Exploring a nanobody interface with Methyltransferase type 11

The starting design is a 121-residue nanobody (VHH) that sits against strands and neighbouring loops of its target, a bacterial Methyltransferase type 11. All structures and binding effects described here are predictions, and nothing has been measured.

Target sequence: MPHRCPWYLGYVLINPLRKLLQHPAKLLTPHVRPGFRVLEPGPGMGYFTLELARLVGPTGKVHVVDIEPRMLSALGRRAESKGLEKRIDMRLGRETSLGVGDLPGEIDFVLAFAVVHELGDAANFFREAAAAMKSGATLLLAEPAGHVSEALFAEECAAAKIAGLVAVDRPDIWRSHAAVFAKP

Starting nanobody: QVQLVESGGGLVQAGGSLRLSCAASGRIDGNYLTGWFRQAPGKEREFVAVVSKSGGSTDYAHSVKGRFTISRDNAKNTVYLQMNSLKPEDTAVYYCAVIVLLGPGGVKWYWGQGTQVTVSS

Modelled complex:
Amino acid sequence: MPHRCPWYLGYVLINPLRKLLQHPAKLLTPHVRPGFRVLEPGPGMGYFTLELARLVGPTGKVHVVDIEPRMLSALGRRAESKGLEKRIDMRLGRETSLGVGDLPGEIDFVLAFAVVHELGDAANFFREAAAAMKSGATLLLAEPAGHVSEALFAEECAAAKIAGLVAVDRPDIWRSHAAVFAKP
Amino acid sequence: QVQLVESGGGLVQAGGSLRLSCAASGRIDGNYLTGWFRQAPGKEREFVAVVSKSGGSTDYAHSVKGRFTISRDNAKNTVYLQMNSLKPEDTAVYYCAVIVLLGPGGVKWYWGQGTQVTVSS
Repeated sequence: MPHRCPWYLGYVLINPLRKLLQHPAKLLTPHVRPGFRVLEPGPGMGYFTLELARLVGPTGKVHVVDIEPRMLSALGRRAESKGLEKRIDMRLGRETSLGVGDLPGEIDFVLAFAVVHELGDAANFFREAAAAMKSGATLLLAEPAGHVSEALFAEECAAAKIAGLVAVDRPDIWRSHAAVFAKP
Repeated sequence: QVQLVESGGGLVQAGGSLRLSCAASGRIDGNYLTGWFRQAPGKEREFVAVVSKSGGSTDYAHSVKGRFTISRDNAKNTVYLQMNSLKPEDTAVYYCAVIVLLGPGGVKWYWGQGTQVTVSS
């Protein structure tokens, strides 16, 4: 079975940012309001996904995309056990596409946490994400600082800017390079 | 409400210079950025440059780095775009924007009416 990125269970175990995964509300509450539609590519075990689903509330939606069907199945079971499954739209992505072309201009917030460095085409990722974002929406880009160099992070930021996003903040996130982008 | 008025556009030969001004009126609560965007005929509006509220942080589109400089005069509540080494490809309507950081989940955009810049070959 083809995989877009490393097996996410192993990723969580070795990710230097795993403490953020254990306490997701602090990272997420500055970005998410009830009723928001959120996009999360590469949700992994769903630590942020479940918190996003709580924060958007019963009128909101979390769109998650993964290339690995087993990850989405496991996430679905965890979401169901927490009563959050109706707030989560799980999508099987492809190596070349997020699979969100049906959502033009619908997304309020994009969480790109520790995922862009694993993509073969960061430029296409930001182009598709930007197309899905509403005017005024934001994207949080965060990468583990010990794994992703400042130079590689700058290339990712450049790709976001080429896609039409504007860098508006550099939040201080534990052991991360991070930037917030806004869509005009 | 915030109102933005651009000035300083015009016709200039390639290699020439122009300085655009964006005068802001009204009060902006909280943190914000002020920037320049441009739209050429048949193209989408694109980012050019942005400066922080304090003036201490700037960012530029790759296509204008080294040629354009954004600056802020807080006493006059005015942001400038110094455009040097102008090229025909810089021809566009230039828009000033204020980007207010709202915290949870977004920003608010205020746009000016635009000023035409035409660069002749």

Residues are numbered sequentially along each chain, not by an antibody scheme. The binder's L33 in CDR1 and I99 and L101 in CDR3 gather around target V168, while framework residues F37, F47 and W111 between them cover target V166 and P184. In CDR2, D59 pairs with target K161. Further along CDR3, P104 meets target P30 and R33, V107 meets G136 and A182, and W109 meets K183 and P184. Each candidate makes one substitution in the working design, the best design so far, and is compared with it.

1. What happens with D to L at position 59, where the binder's CDR2 aspartate forms a salt bridge with target K161? Prediction: The candidate underperforms the starting design in silico by a wide margin and is set aside. It cannot be placed on the target with confidence, so its contacts are unknown. Leucine is close to aspartate in size but has no charge, which makes loss of the pairing with the lysine a likely cause.

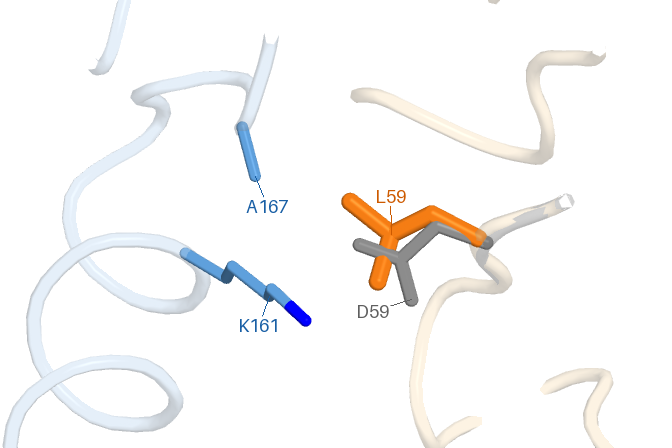
D to L at position 59, overlaid on the earlier design's pose, with the old side chain in gray, the new one in orange and target K161 and A167 in blue. In every panel, a dashed line is a polar contact in that particular model; the text follows the consensus of the predictions, so the two can differ.

2. How does P to H at position 104 fare, replacing a CDR3 proline that rests against target P30 and R33? Prediction: It greatly outperforms the starting design in silico and becomes the working design. H104 still lies against target R33, and the backbones of both H104 and the binder's neighbouring G105 now hydrogen-bond to that arginine. Proline restricts backbone geometry, so removing it may let the loop settle into a shape that makes these bonds.

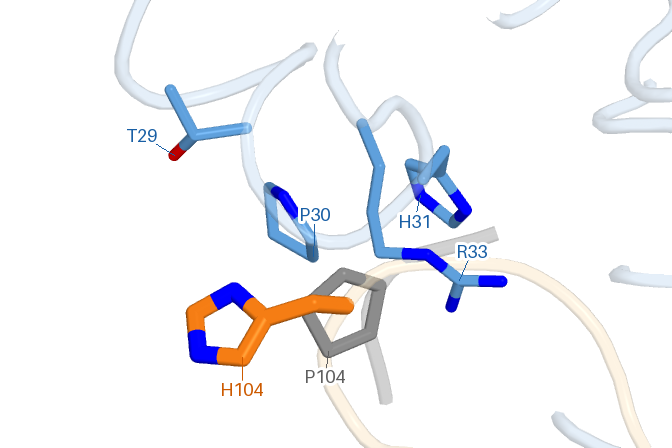
P to H at position 104, shown with target T29, P30, H31 and R33.

3. What follows from D to E at position 59, which lengthens the CDR2 side chain paired with target K161? Prediction: In silico, this candidate underperforms badly, and D59 stays. The glutamate still forms a salt bridge with K161, so the contacts do not explain the drop. Its extra methylene may be awkward to accommodate, and a negative charge alone appears not to be enough.

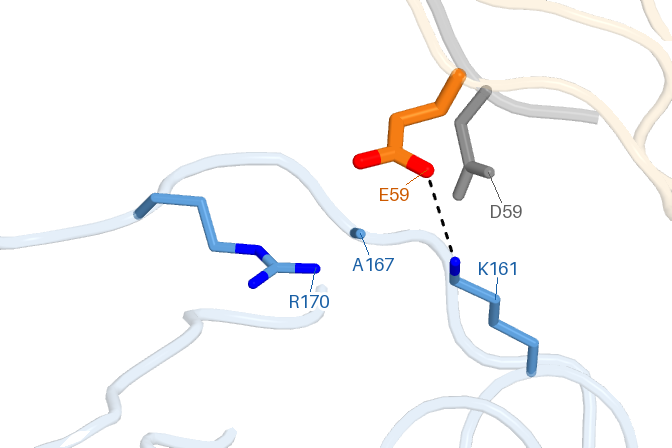
D to E at position 59, shown with target K161, A167 and R170.

4. What is the effect of L to R at position 101, where the CDR3 leucine touches target V168? Prediction: The substitution underperforms the working design heavily in silico and is dropped. R101 makes a hydrogen bond to target H31 and a salt bridge with target D169, but no longer touches V168. The new polar links probably fail to repay the loss of nonpolar cover over the valine and the cost of drawing a charged group out of water.

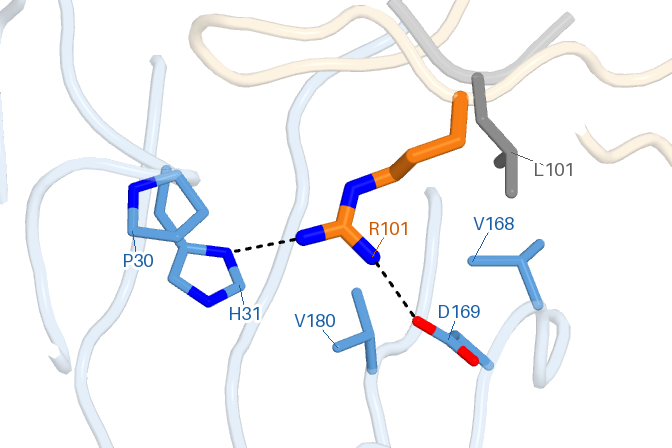
L to R at position 101, shown with target P30, H31, V168, D169 and V180.

5. What about W to F at position 109, where the CDR3 tryptophan lies over target A182, K183 and P184 and hydrogen-bonds to the K183 backbone? Prediction: Phenylalanine outperforms tryptophan in silico here, and F109 joins H104 in the working design. The smaller ring covers the same residues and also touches target G136. It cannot make the bond to K183, and the backbone bond from binder H104 to target R33 disappears too. Aromatic contact may matter more here than the tryptophan's hydrogen bond, though the contacts give no clear reason for a gain.

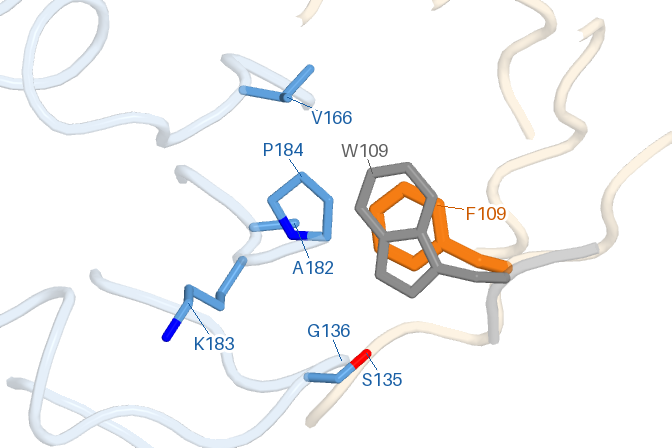
W to F at position 109, shown with target G136, V166, A182, K183 and P184.

6. What does S to F at position 57 do, at a CDR2 serine with no consistent contact with the target? Prediction: The candidate outperforms the working design in silico, so F57 is carried forward. The ring lies along target A167, V168, D169 and R170. A larger side chain probably spans a gap that serine could not, extending the interface beside the cluster around V168.

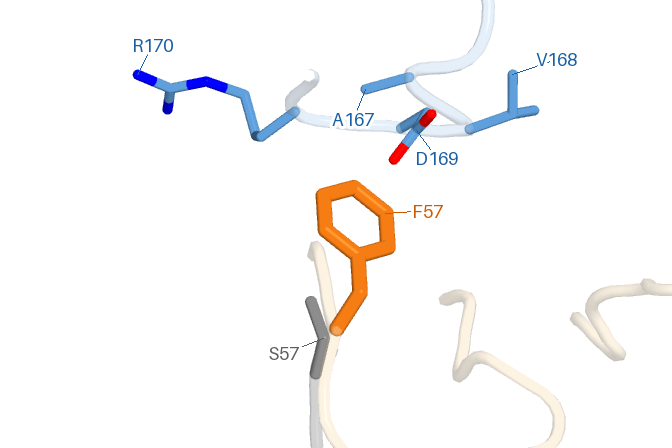
S to F at position 57, shown with target A167, V168, D169 and R170.

7. How does the design respond to H to R at position 104, where the CDR3 histidine leans on target R33? Prediction: The two perform about equally in silico, and H104 is kept. R104 also touches R33 and regains the backbone hydrogen bond to it, without evident benefit. That such different side chains serve alike suggests the earlier gain owes more to removing proline than to histidine itself.

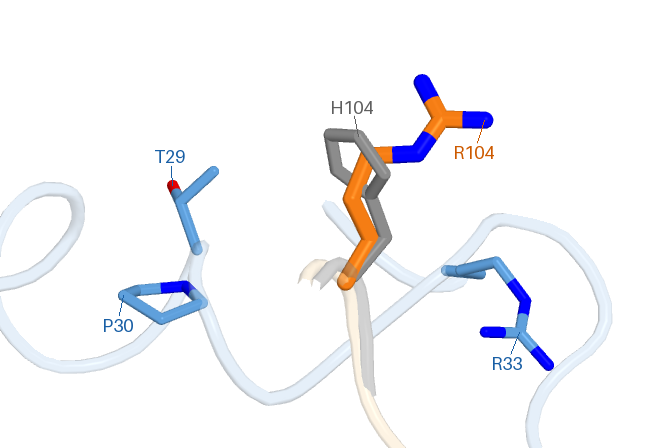
H to R at position 104, shown with target T29, P30 and R33.

8. What comes of F to L at position 109, where the CDR3 ring now covers target A182, K183 and P184? Prediction: Leucine underperforms in silico, leaving F109 in place. L109 touches only P184, giving up A182 and K183. Being hydrophobic seems insufficient at this position, where a broad, flat ring can reach across more of the target than a short, branched side chain.

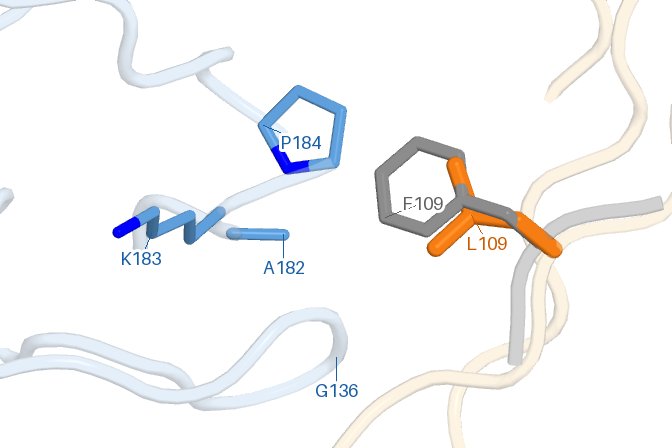
F to L at position 109, shown with target G136, A182, K183 and P184.

9. What happens with L to Y at position 33, where the binder's CDR1 leucine sits against target V168? Prediction: By a large margin, the candidate underperforms in silico, and L33 is retained. The tyrosine still touches V168 and adds a hydrogen bond to its backbone, but binder F57 and L101 both lose contact with that valine. The bulkier ring probably crowds its neighbours away, costing more than the new bond returns.

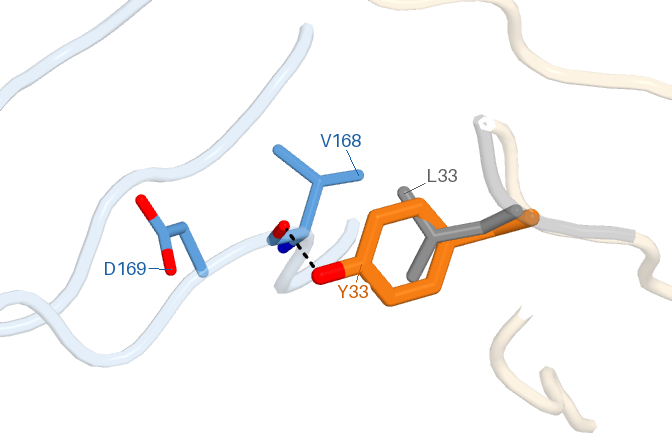
L to Y at position 33, shown with target V168 and D169.

10. How does F to L at position 57 compare, given that the CDR2 ring runs along target A167 through R170? Prediction: It comes out roughly level in silico, and the working design keeps F57. Leucine holds on to target V168 and D169 while losing A167 and R170, and binder D59 gains close contact with target K161. Covering the middle of this stretch may supply most of the benefit, with no strict need for a ring.

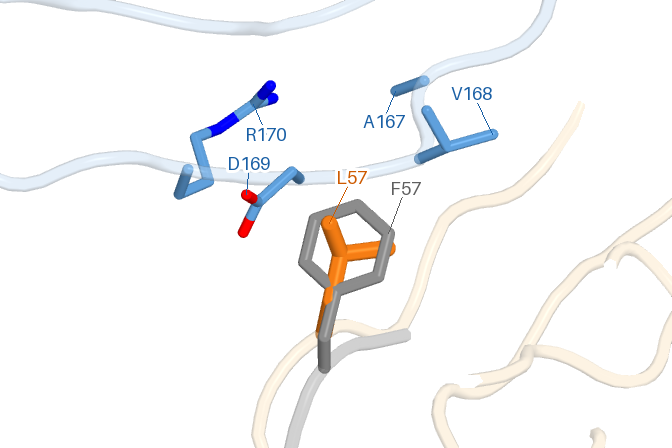
F to L at position 57, shown with target A167, V168, D169 and R170.

11. What results from V to Q at position 107, where the CDR3 valine nestles against target G136 and A182 and shares a backbone hydrogen bond with G136? Prediction: This candidate underperforms sharply in silico, so V107 stays. Glutamine keeps the backbone bond and the A182 contact and adds a hydrogen bond to target T138. However, the snug contact with G136 is gone, as is the bond from binder G105 to target R33. A longer, polar side chain likely fits poorly against these small residues and shifts the nearby loop.

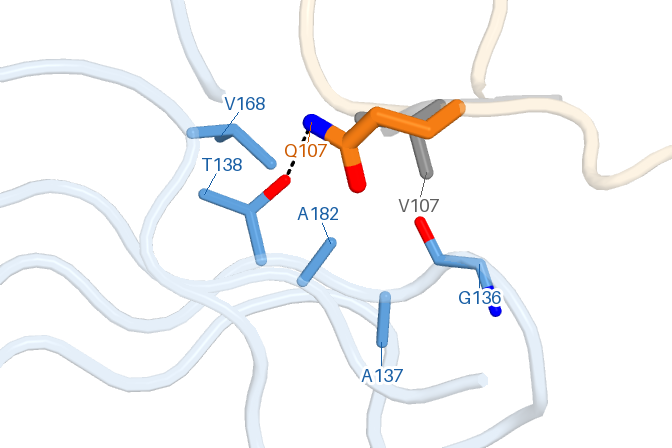
V to Q at position 107, shown with target G136, A137, T138, V168 and A182.

12. With F57 now present, what does F to W at position 109 do to the CDR3 site facing target A182, K183 and P184? Prediction: Performance in silico is essentially unchanged, and F109 remains. Tryptophan keeps those contacts, reaches target V166 and restores the hydrogen bond to the K183 backbone. The contacts do not explain why phenylalanine's earlier advantage is absent. It may depend on the rest of the binder, and either aromatic ring appears suitable in this setting.

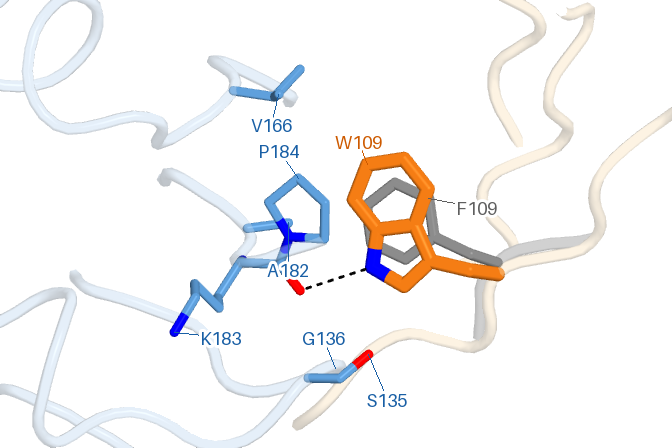
F to W at position 109, shown with target G136, V166, A182, K183 and P184.

13. What about G to Q at position 105, where the CDR3 glycine's backbone hydrogen-bonds to target R33 and to the backbone of target P30? Prediction: The substitution underperforms in silico and is not adopted. Q105 rests against R33 but makes neither bond. Binder H104 takes up a backbone bond with P30, and binder F47 and D59 gain close contact with target K161. Glycine allows backbone shapes that other residues resist, so adding a side chain may force a less favorable turn.

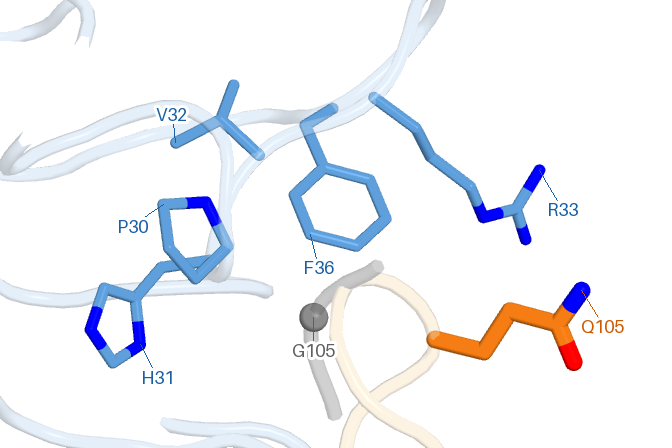
G to Q at position 105, shown with target P30, H31, V32, R33 and F36.

14. How does L to I at position 101 fare, moving the branch point of a CDR3 side chain that touches target V168? Prediction: The candidate is about even with the working design in silico, so L101 is kept. Isoleucine also touches V168. Taken with the arginine result, this suggests that the position needs a medium-sized hydrophobic group and tolerates some variation in its shape.

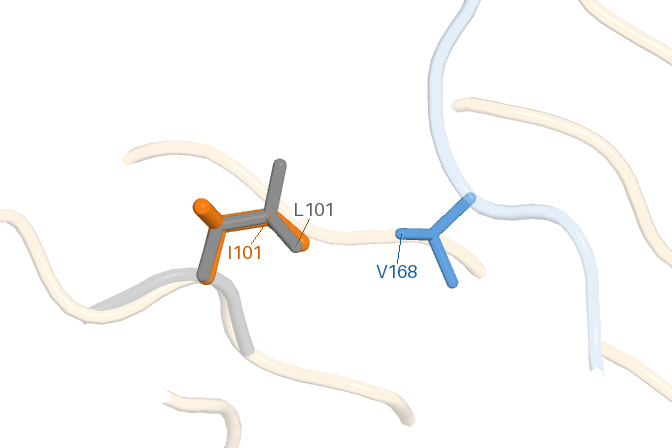
L to I at position 101, shown with target V168.

15. What is the effect of G to N at position 105, at the CDR3 glycine whose backbone bonds to target P30 and R33? Prediction: Asparagine underperforms glycine in silico, and G105 stays. N105 makes a hydrogen bond to R33, but the glycine's backbone bonds are lost. As with glutamine, binder H104 bonds to the P30 backbone, and binder F47 and D59 settle against target K161. The shared pattern suggests that the loop rearranges when glycine is replaced.

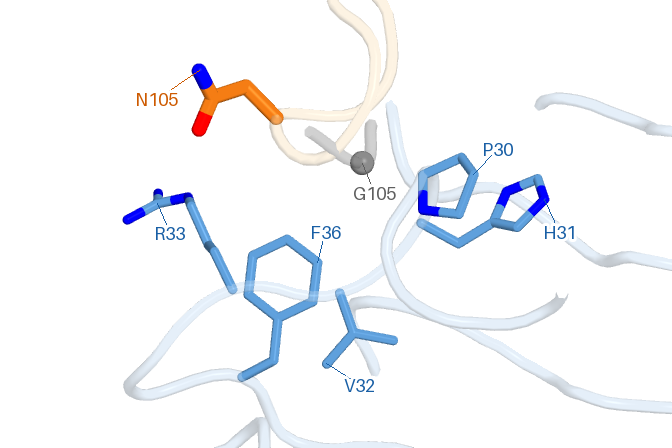
G to N at position 105, shown with target P30, H31, V32, R33 and F36.

The best design overall is candidate 6, which combines P to H at position 104, W to F at position 109 and S to F at position 57. It far outperforms the starting design in silico, and its interface is predicted with confidence.

Final nanobody: QVQLVESGGGLVQAGGSLRLSCAASGRIDGNYLTGWFRQAPGKEREFVAVVSKSGGFTDYAHSVKGRFTISRDNAKNTVYLQMNSLKPEDTAVYYCAVIVLLGHGGVKFYWGQGTQVTVSS

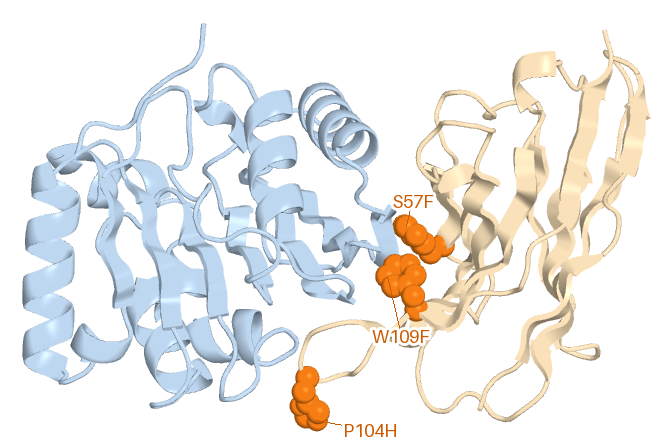
The whole final complex, with the target in pale blue, the binder in pale orange and the side chains that differ from the start as orange spheres.

Against this target, the predictions favor a closely fitted hydrophobic cluster around V168, supplied by the binder's L33, I99 and leucine or isoleucine at 101, and extended by phenylalanine or leucine at 57. Binder F37 and F47 cover target V166, although they, like I99, are not varied here. The predictions also favor an aromatic ring at binder position 109 over target A182, K183 and P184, and a compact valine at 107 beside target G136. For the polar contacts, they favor aspartate at binder position 59 opposite target K161, and histidine or arginine at 104 followed by glycine at 105, whose backbone bonds to target P30 and R33.

The binder choices predicted to do harm are proline at 104, glutamine or asparagine at 105, leucine at 109, and leucine or even glutamate at 59. The predictions also argue against trading nonpolar fit for extra polar bonds: tyrosine at 33, arginine at 101 and glutamine at 107 each add such bonds while disturbing existing contacts, and each underperforms heavily in silico.